# Mutating a nanobody against a Pontibacter ACT domain-containing protein

The target is an ACT domain-containing protein from Pontibacter: MQTLKIYTENKIGVLEKVTTVFTRNRVNIMTLNLRANALQELSLISVSADISQELAQKVIPQLKRIIEVADAKLKEGSKL

The starting nanobody, numbered sequentially rather than by an antibody scheme: EVQLVESGGGLVQAGGSLRLSCVASGISDIGYAIAWYRQPPGNERDWVATITPDYIRPADSVKGRFTVSRDNAKNTLYLQMNSLEPEDTATYYCWDYENYIWGQGTLVTVSS

Predicted complex (target, then binder):
Amino acid sequence: MQTLKIYTENKIGVLEKVTTVFTRNRVNIMTLNLRANALQELSLISVSADISQELAQKVIPQLKRIIEVADAKLKEGSKL
Amino acid sequence: EVQLVESGGGLVQAGGSLRLSCVASGISDIGYAIAWYRQPPGNERDWVATITPDYIRPADSVKGRFTVSRDNAKNTLYLQMNSLEPEDTATYYCWDYENYIWGQGTLVTVSS
């Protein structure tokens, strides 16, 4: 179980773009949490999935190519 | 428990410079994505700049005048403010996107 933290602009369609990256990599999302606030410049999307750390590291650059994504990281210390 | 404490605010003349600090305390480090916001007197809180290890973005209104940086060894976020203008007068807050916490703020007053 790995958790990805994804820092995005709060714009229409961003969640769809983010989840599409997981689909392209054949990753089933186990949990997804979005914490958005209209007054904040960025929102945080937290995605947990049963994937290897190696695959998670390949997914991160794909997420960062989305124009609305400011940054993404793998949460430290998770083991399956 | 994580707390954010801003410091370095004060009275400064227009055209001057000031450096603000935001220190995370408690058992956790300062957040991966962290930002400066400001609230001018009688107005809403406005975004100033965001920083992550791989990404730095200032608001257009302060681009070229303000520089955000961080020192992970000191668990500290900085805002270097140059060429200050009276409209920069505000209470400055840091915001941790990961922990969802605000600091208590530090007042900056820029006089004509």
């Amino acid at each position: 179980m790995q958790t990805l933290k994804i820092y995005t602009e709060n714009k229409i369609g961003v969640l769809e773009k983010v989840t599409t990256v997981f689909t392209r990599n054949r990753v089933n999302i186990m949990t997804l949490n979005l914490r958005a606030n209209a007054l904040q410049e960025l929102s945080l999307i937290s995605v947990s999935a049963d994937i290897s750390q190696e695959l998670a590291q390949k997914v991160i650059p794909q997420l960062k190519r989305i124009i609305e994504v400011a940054d993404a990281k793998l949460k430290e210390g998770s083991k399956l | 428990e994580v707390q954010l404490v801003e410091s370095g605010g004060g009275l400064v003349q227009a055209g001057g410079s000031l450096r603000l600090s935001c220190v995370a305390s408690g058992i956790s480090d300062i957040g991966y994505a962290i930002a400066w916001y400001r609230q001018p007197p009688g107005n809403e809180r406005d975004w100033v700049a965001t920083i992550t290890p791989d990404y730095i973005r200032p608001a257009d209104s302060v681009k070229g005048r303000f520089t955000v940086s961080r020192d992970n060894a000191k668990n500290t976020l900085y805002l270097q403010m140059n060429s200050l203008e009276p409209e920069d007068t505000a209470t400055y807050y840091c915001w941790d996107y990961e922990n969802y916490i605000w600091g208590q703020g530090t007042l900056v007053t820029v006089s004509s």

All structures here are computer models, and every effect on binding is predicted from them rather than measured.

## Round 1: Y97G

The starting design is the first reference. Its Y97, in CDR3, packs against target Y7 and L42 and hydrogen-bonds to the L42 backbone. Mutation to glycine is expected to reduce affinity greatly, and the model finds no reliable binding arrangement. Removing the side chain probably sacrifices both the packing and the bond, while loosening the loop.

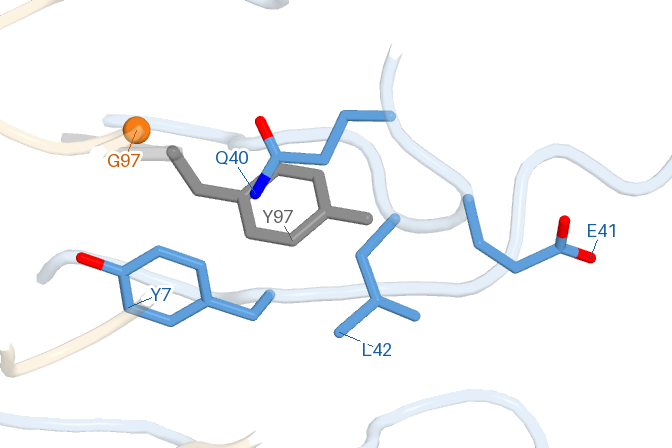
Y97G beside target Y7, Q40, E41 and L42, with the old side chain in gray, the new residue in orange and the target in blue. Here and below, any dashes link polar atoms that lie close in one sampled model; a bond that most other predictions lack is treated as absent in the text.

## Round 2: Y97K

Lysine replaces the same tyrosine, which rests on target Y7 and L42. The mutation is predicted to be harmful, and the complex cannot be modelled with confidence. Although lysine has a long hydrocarbon stem, a flexible, charged chain is probably a poor substitute for a flat ring.

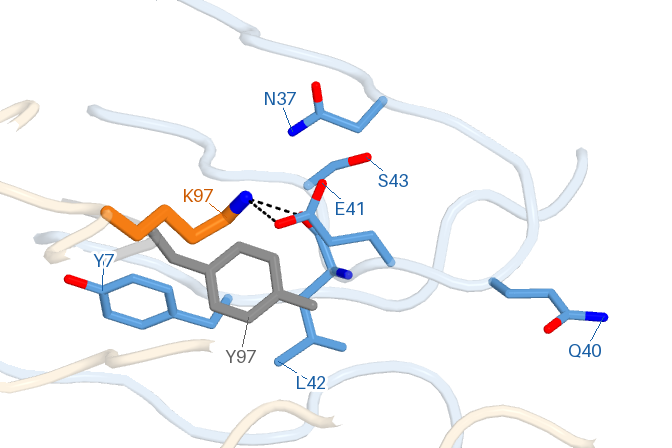
Y97K with target Y7, N37, Q40, E41, L42 and S43.

## Round 3: T50K and Y97H

In CDR2, T50 hydrogen-bonds to target E41. It becomes lysine, while Y97, on target Y7 and L42, becomes histidine. A large reduction in affinity is expected, and no dependable structure emerges. Lysine might crowd its site despite complementing the glutamate's charge, or histidine might be too short. The two effects cannot be separated.

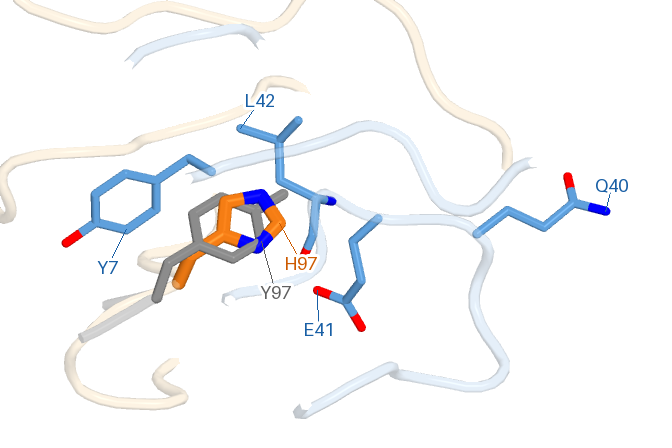
Y97H near target Y7, Q40, E41 and L42.

## Round 4: R57H and Y100T

R57 in CDR2 forms salt bridges with target E9 and E41. Y100 in CDR3 packs against target R35 and hydrogen-bonds to its backbone. Changing them to histidine and threonine is expected to enhance affinity, and this pair becomes the reference.

H57 hydrogen-bonds to E41, and T100 still packs on R35. Elsewhere, binder W47 gains a hydrogen bond to E41, while Y97 adds packing on target Q40 and a bond from its own backbone to R35. Smaller side chains may let the neighbors settle more snugly, though neither mutation can be credited alone.

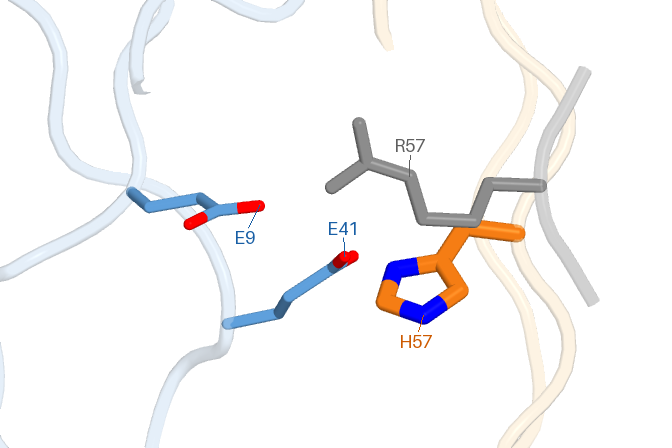
R57H with target E9 and E41.

## Round 5: T52Q and Y97G

T52 in CDR2 packs against and hydrogen-bonds to target D71, while Y97 now contacts target Y7, R35, Q40, E41 and L42. Substituting glutamine and glycine is predicted to be very harmful, leaving the binding geometry uncertain. Y97G alone was very harmful in the starting design's model and could explain this, so we learn little about T52Q.

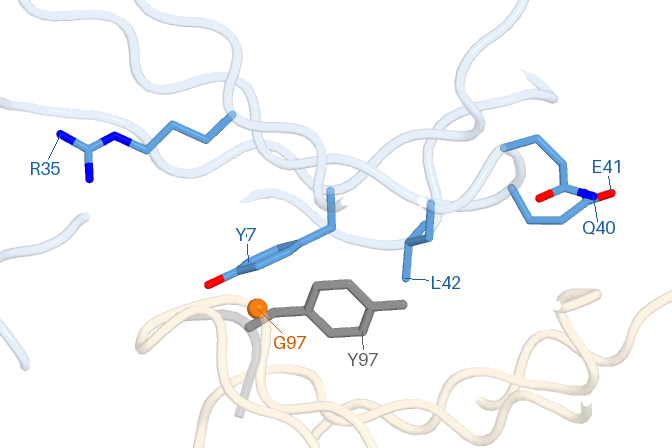
Y97G among target Y7, R35, Q40, E41 and L42.

## Round 6: Y32H

Y32 in CDR1 lies against target Y7, D71 and K73 and hydrogen-bonds to D71. Histidine here is expected to reduce affinity.

H32 only grazes Y7, and CDR2 rearranges. Binder P53, Y55 and H57 gain packing on target K73, D71 and A70, respectively, but Y55 leaves A70, and both Y55 and H57 lose their bonds to target E41. The smaller ring probably cannot span the surface that tyrosine covers.

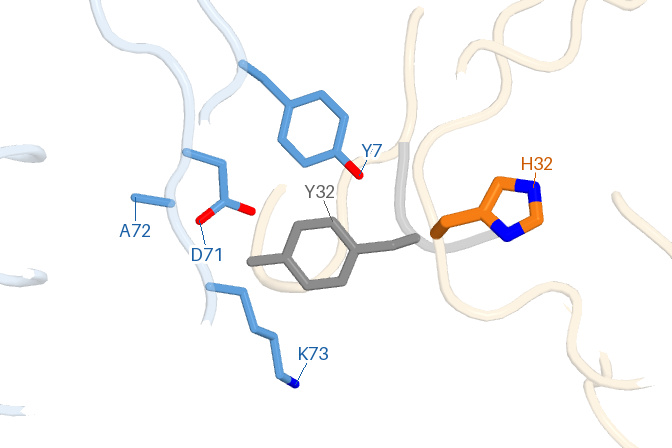
Y32H beside target Y7, D71, A72 and K73.

## Round 7: Y32R and E98Y

Arginine replaces Y32, the ring on target Y7, D71 and K73. Tyrosine replaces CDR3's E98, which forms a salt bridge with K73. Together they are expected to reduce affinity sharply, and the model cannot place the binder reliably. Trading an acid for a base across these two sites may be unfavorable near K73, but each mutation's share is unknown.

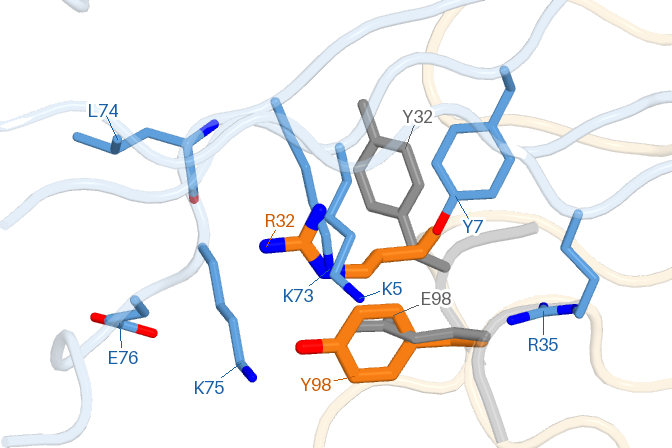
E98Y and Y32R, laid onto the earlier design's pose, with target K5, Y7, R35, K73, L74, K75 and E76.

## Round 8: Y97F

Y97 packs on target Y7, Q40 and L42 and hydrogen-bonds to R35 and the backbones of E41 and L42. Phenylalanine keeps its ring but omits the hydroxyl. This mutation is predicted to be harmful.

F97 retains only the packing on L42, although binder E98 gains a hydrogen bond to target Y7. The hydroxyl probably does double duty, bonding to the target backbone and holding the ring in position.

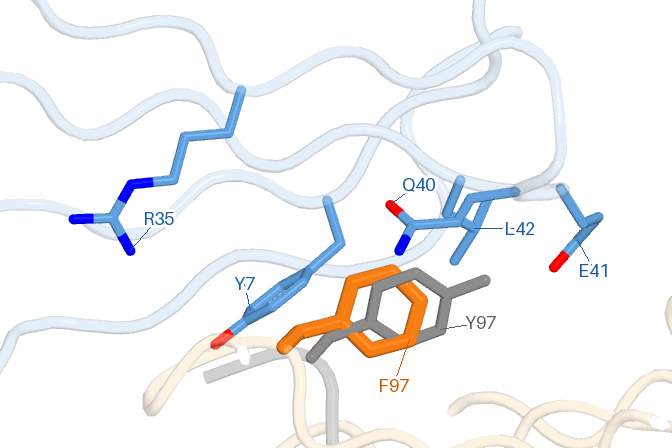
Y97F with target Y7, R35, Q40, E41 and L42.

## Round 9: Y97D

Aspartate takes the place of Y97 between target Y7, Q40 and L42. Affinity is expected to fall steeply, and no trustworthy complex results. A short carboxylate offers little packing surface and is costly to strip of water, which probably makes it a poor neighbor for the leucine.

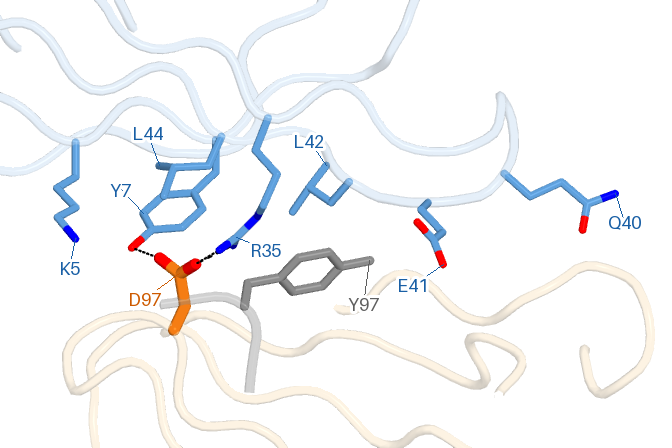
Y97D among target K5, Y7, R35, Q40, E41, L42 and L44.

## Round 10: Y97M

Methionine offers a flexible, nonpolar alternative to the Y97 ring that packs on target L42 and bonds to its backbone. The prediction is that it reduces affinity.

M97 packs on target Y7, L42, S43 and L44 and keeps its backbone bond to R35, but the bonds to the E41 and L42 backbones disappear. In the framework, Y37 loses its packing on target Q40 and W47 its bond to E41. Nonpolar contact alone apparently cannot replace tyrosine's polar anchoring.

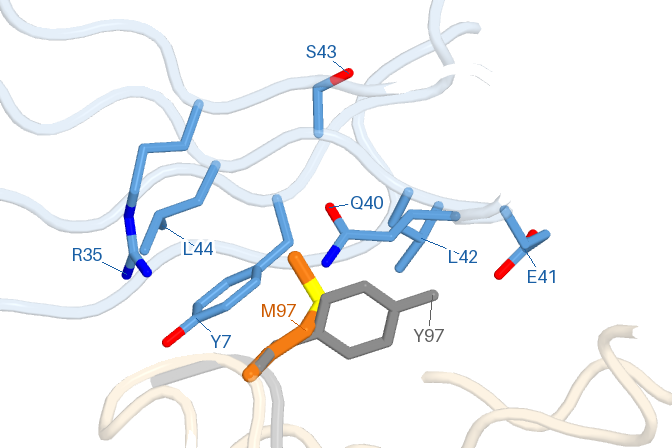
Y97M with target Y7, R35, Q40, E41, L42, S43 and L44.

## Round 11: Y97E and T100R

Glutamate replaces Y97 on target Y7, Q40 and L42, and arginine replaces T100, which leans on target R35. The combination is predicted to be severely harmful, with no convincing bound structure. Losing the ring is one plausible cause and repulsion between the arginines another, but this round cannot distinguish them.

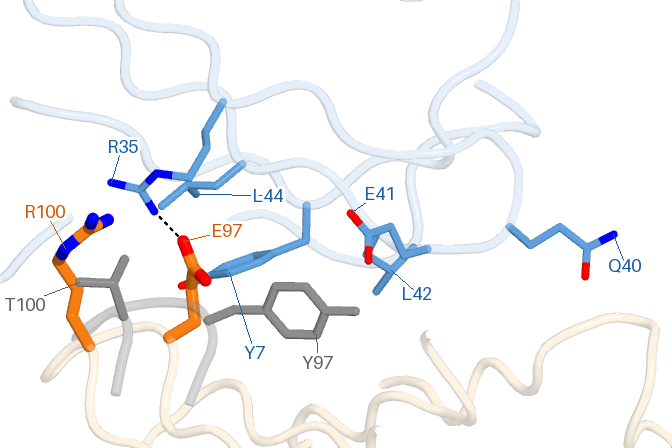
Y97E and T100R near target Y7, R35, Q40, E41, L42 and L44.

## Round 12: E98D

Binder E98 pairs with target K73. Aspartate keeps the charge on a side chain one carbon shorter. The mutation is expected to enhance affinity and joins R57H and Y100T in the reference.

D98 forms its salt bridge with target K5 instead, and both packs against and hydrogen-bonds to target Y7. Binder Y97 gives up its own packing on Y7. The shorter reach seems to position the carboxylate where it can engage the lysine and tyrosine together.

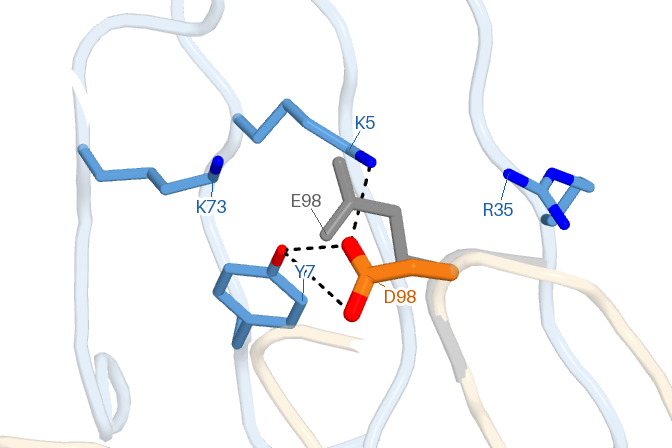
E98D with target K5, Y7, R35 and K73.

## Round 13: Y55H

Y55 in CDR2 packs on target A70 and hydrogen-bonds to target E41. Replacing it with histidine is predicted to be harmful.

H55 packs on target D71 instead. Binder Y32 also moves, leaving target Y7 and D71 for K5, K75 and the backbone of E76. Tyrosine's length may be needed to link A70 with E41 and keep the neighboring loop aligned.

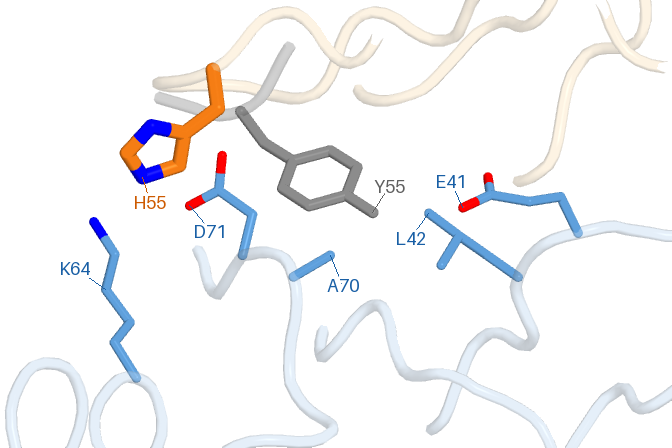
Y55H beside target E41, L42, K64, A70 and D71.

## Round 14: Y97S

In the current reference, Y97 packs on target Q40 and L42 and bonds to the L42 backbone. Serine is expected to reduce affinity substantially, and the binder's placement becomes uncertain. Serine has a hydroxyl too, but probably holds it too close to the main chain to reach the same partner.

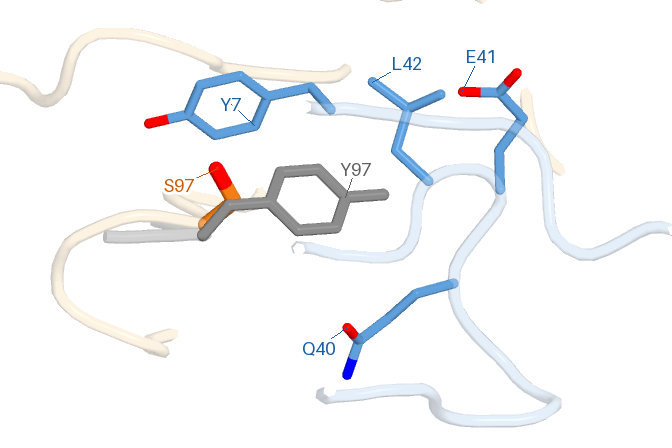
Y97S with target Y7, Q40, E41 and L42.

## Round 15: Y97E

Glutamate now replaces Y97, on target Q40 and L42, as a single mutation. It is predicted to be very harmful, yielding no reliable complex. As with aspartate, a charge appears ill suited to this partly nonpolar site. Y97E could therefore account for round 11 without any contribution from T100R.

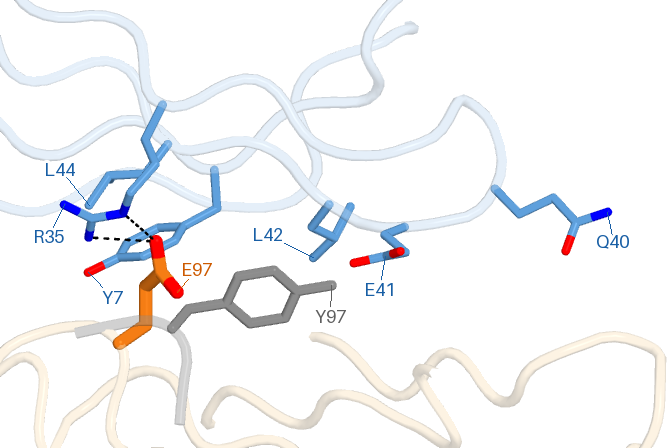
Y97E among target Y7, R35, Q40, E41, L42 and L44.

## Round 16: Y97N

Asparagine puts a small, neutral amide where Y97 meets target Q40 and L42. A reduction in affinity is expected.

N97 hydrogen-bonds to target R35 through both backbone and side chain, but loses the Q40 and L42 contacts. Binder T50 gains packing on L42, while W47 loses its bond to target E41. The new interactions apparently do not make up for the missing ring and hydroxyl.

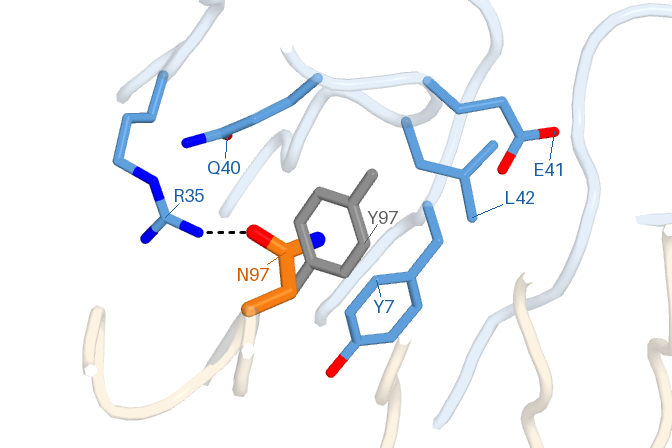
Y97N with target Y7, R35, Q40, E41 and L42.

## Round 17: T100A

T100 makes only glancing contact with target R35 in the reference. Trimming it to alanine is predicted to be helpful, and the mutation is kept.

A100 packs on R35. Its methyl group may fit against the arginine's stem more easily than branched, polar threonine does, although so small a change in contact explains the result only in part.

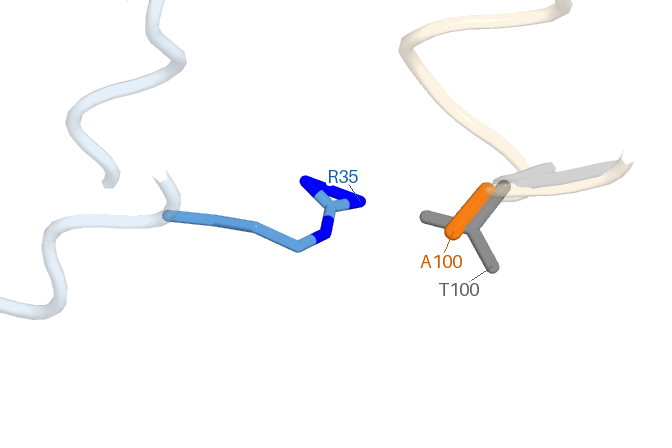
T100A beside target R35.

## The resulting design

The best design carries R57H, E98D and Y100A, the last reached by way of threonine. Its interface is modelled with confidence, and it is expected to have much higher affinity than the starting nanobody.

Final sequence: EVQLVESGGGLVQAGGSLRLSCVASGISDIGYAIAWYRQPPGNERDWVATITPDYIHPADSVKGRFTVSRDNAKNTLYLQMNSLEPEDTATYYCWDYDNAIWGQGTLVTVSS

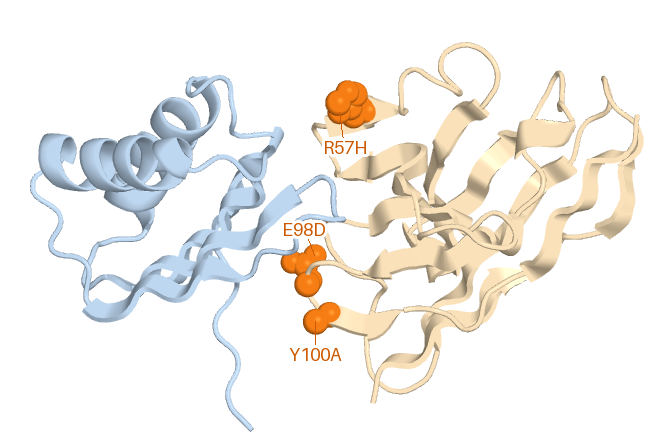
The final complex, with the target in pale blue, the binder in pale orange and side chains that differ from the start as orange spheres.

## What this target wants from a binder

The predictions most firmly favor tyrosine at binder position 97, with its ring against target Q40 and L42 and its hydroxyl able to reach the backbone. Every replacement tried is predicted to be harmful, especially glycine, serine and the acids. Tyrosine is also favored over histidine at 32, covering target Y7, D71 and K73, and at 55, linking target A70 and E41.

Elsewhere, the models favor compact side chains: aspartate at 98 for target K5 and Y7, and alanine at 100 against target R35. Histidine at 57 suits target E41, though it was introduced only as part of a pair.

The modelled interface also includes binder Y37, W47, T50 and W95 around the target's Q40–E41 loop, T52 on target D71 and D54 paired with target K64. None was tested alone, so their individual importance is unknown. Overall, the predictions favor preserving the tyrosines and the hydrogen bonds around E41, and avoiding charged or small residues at 97.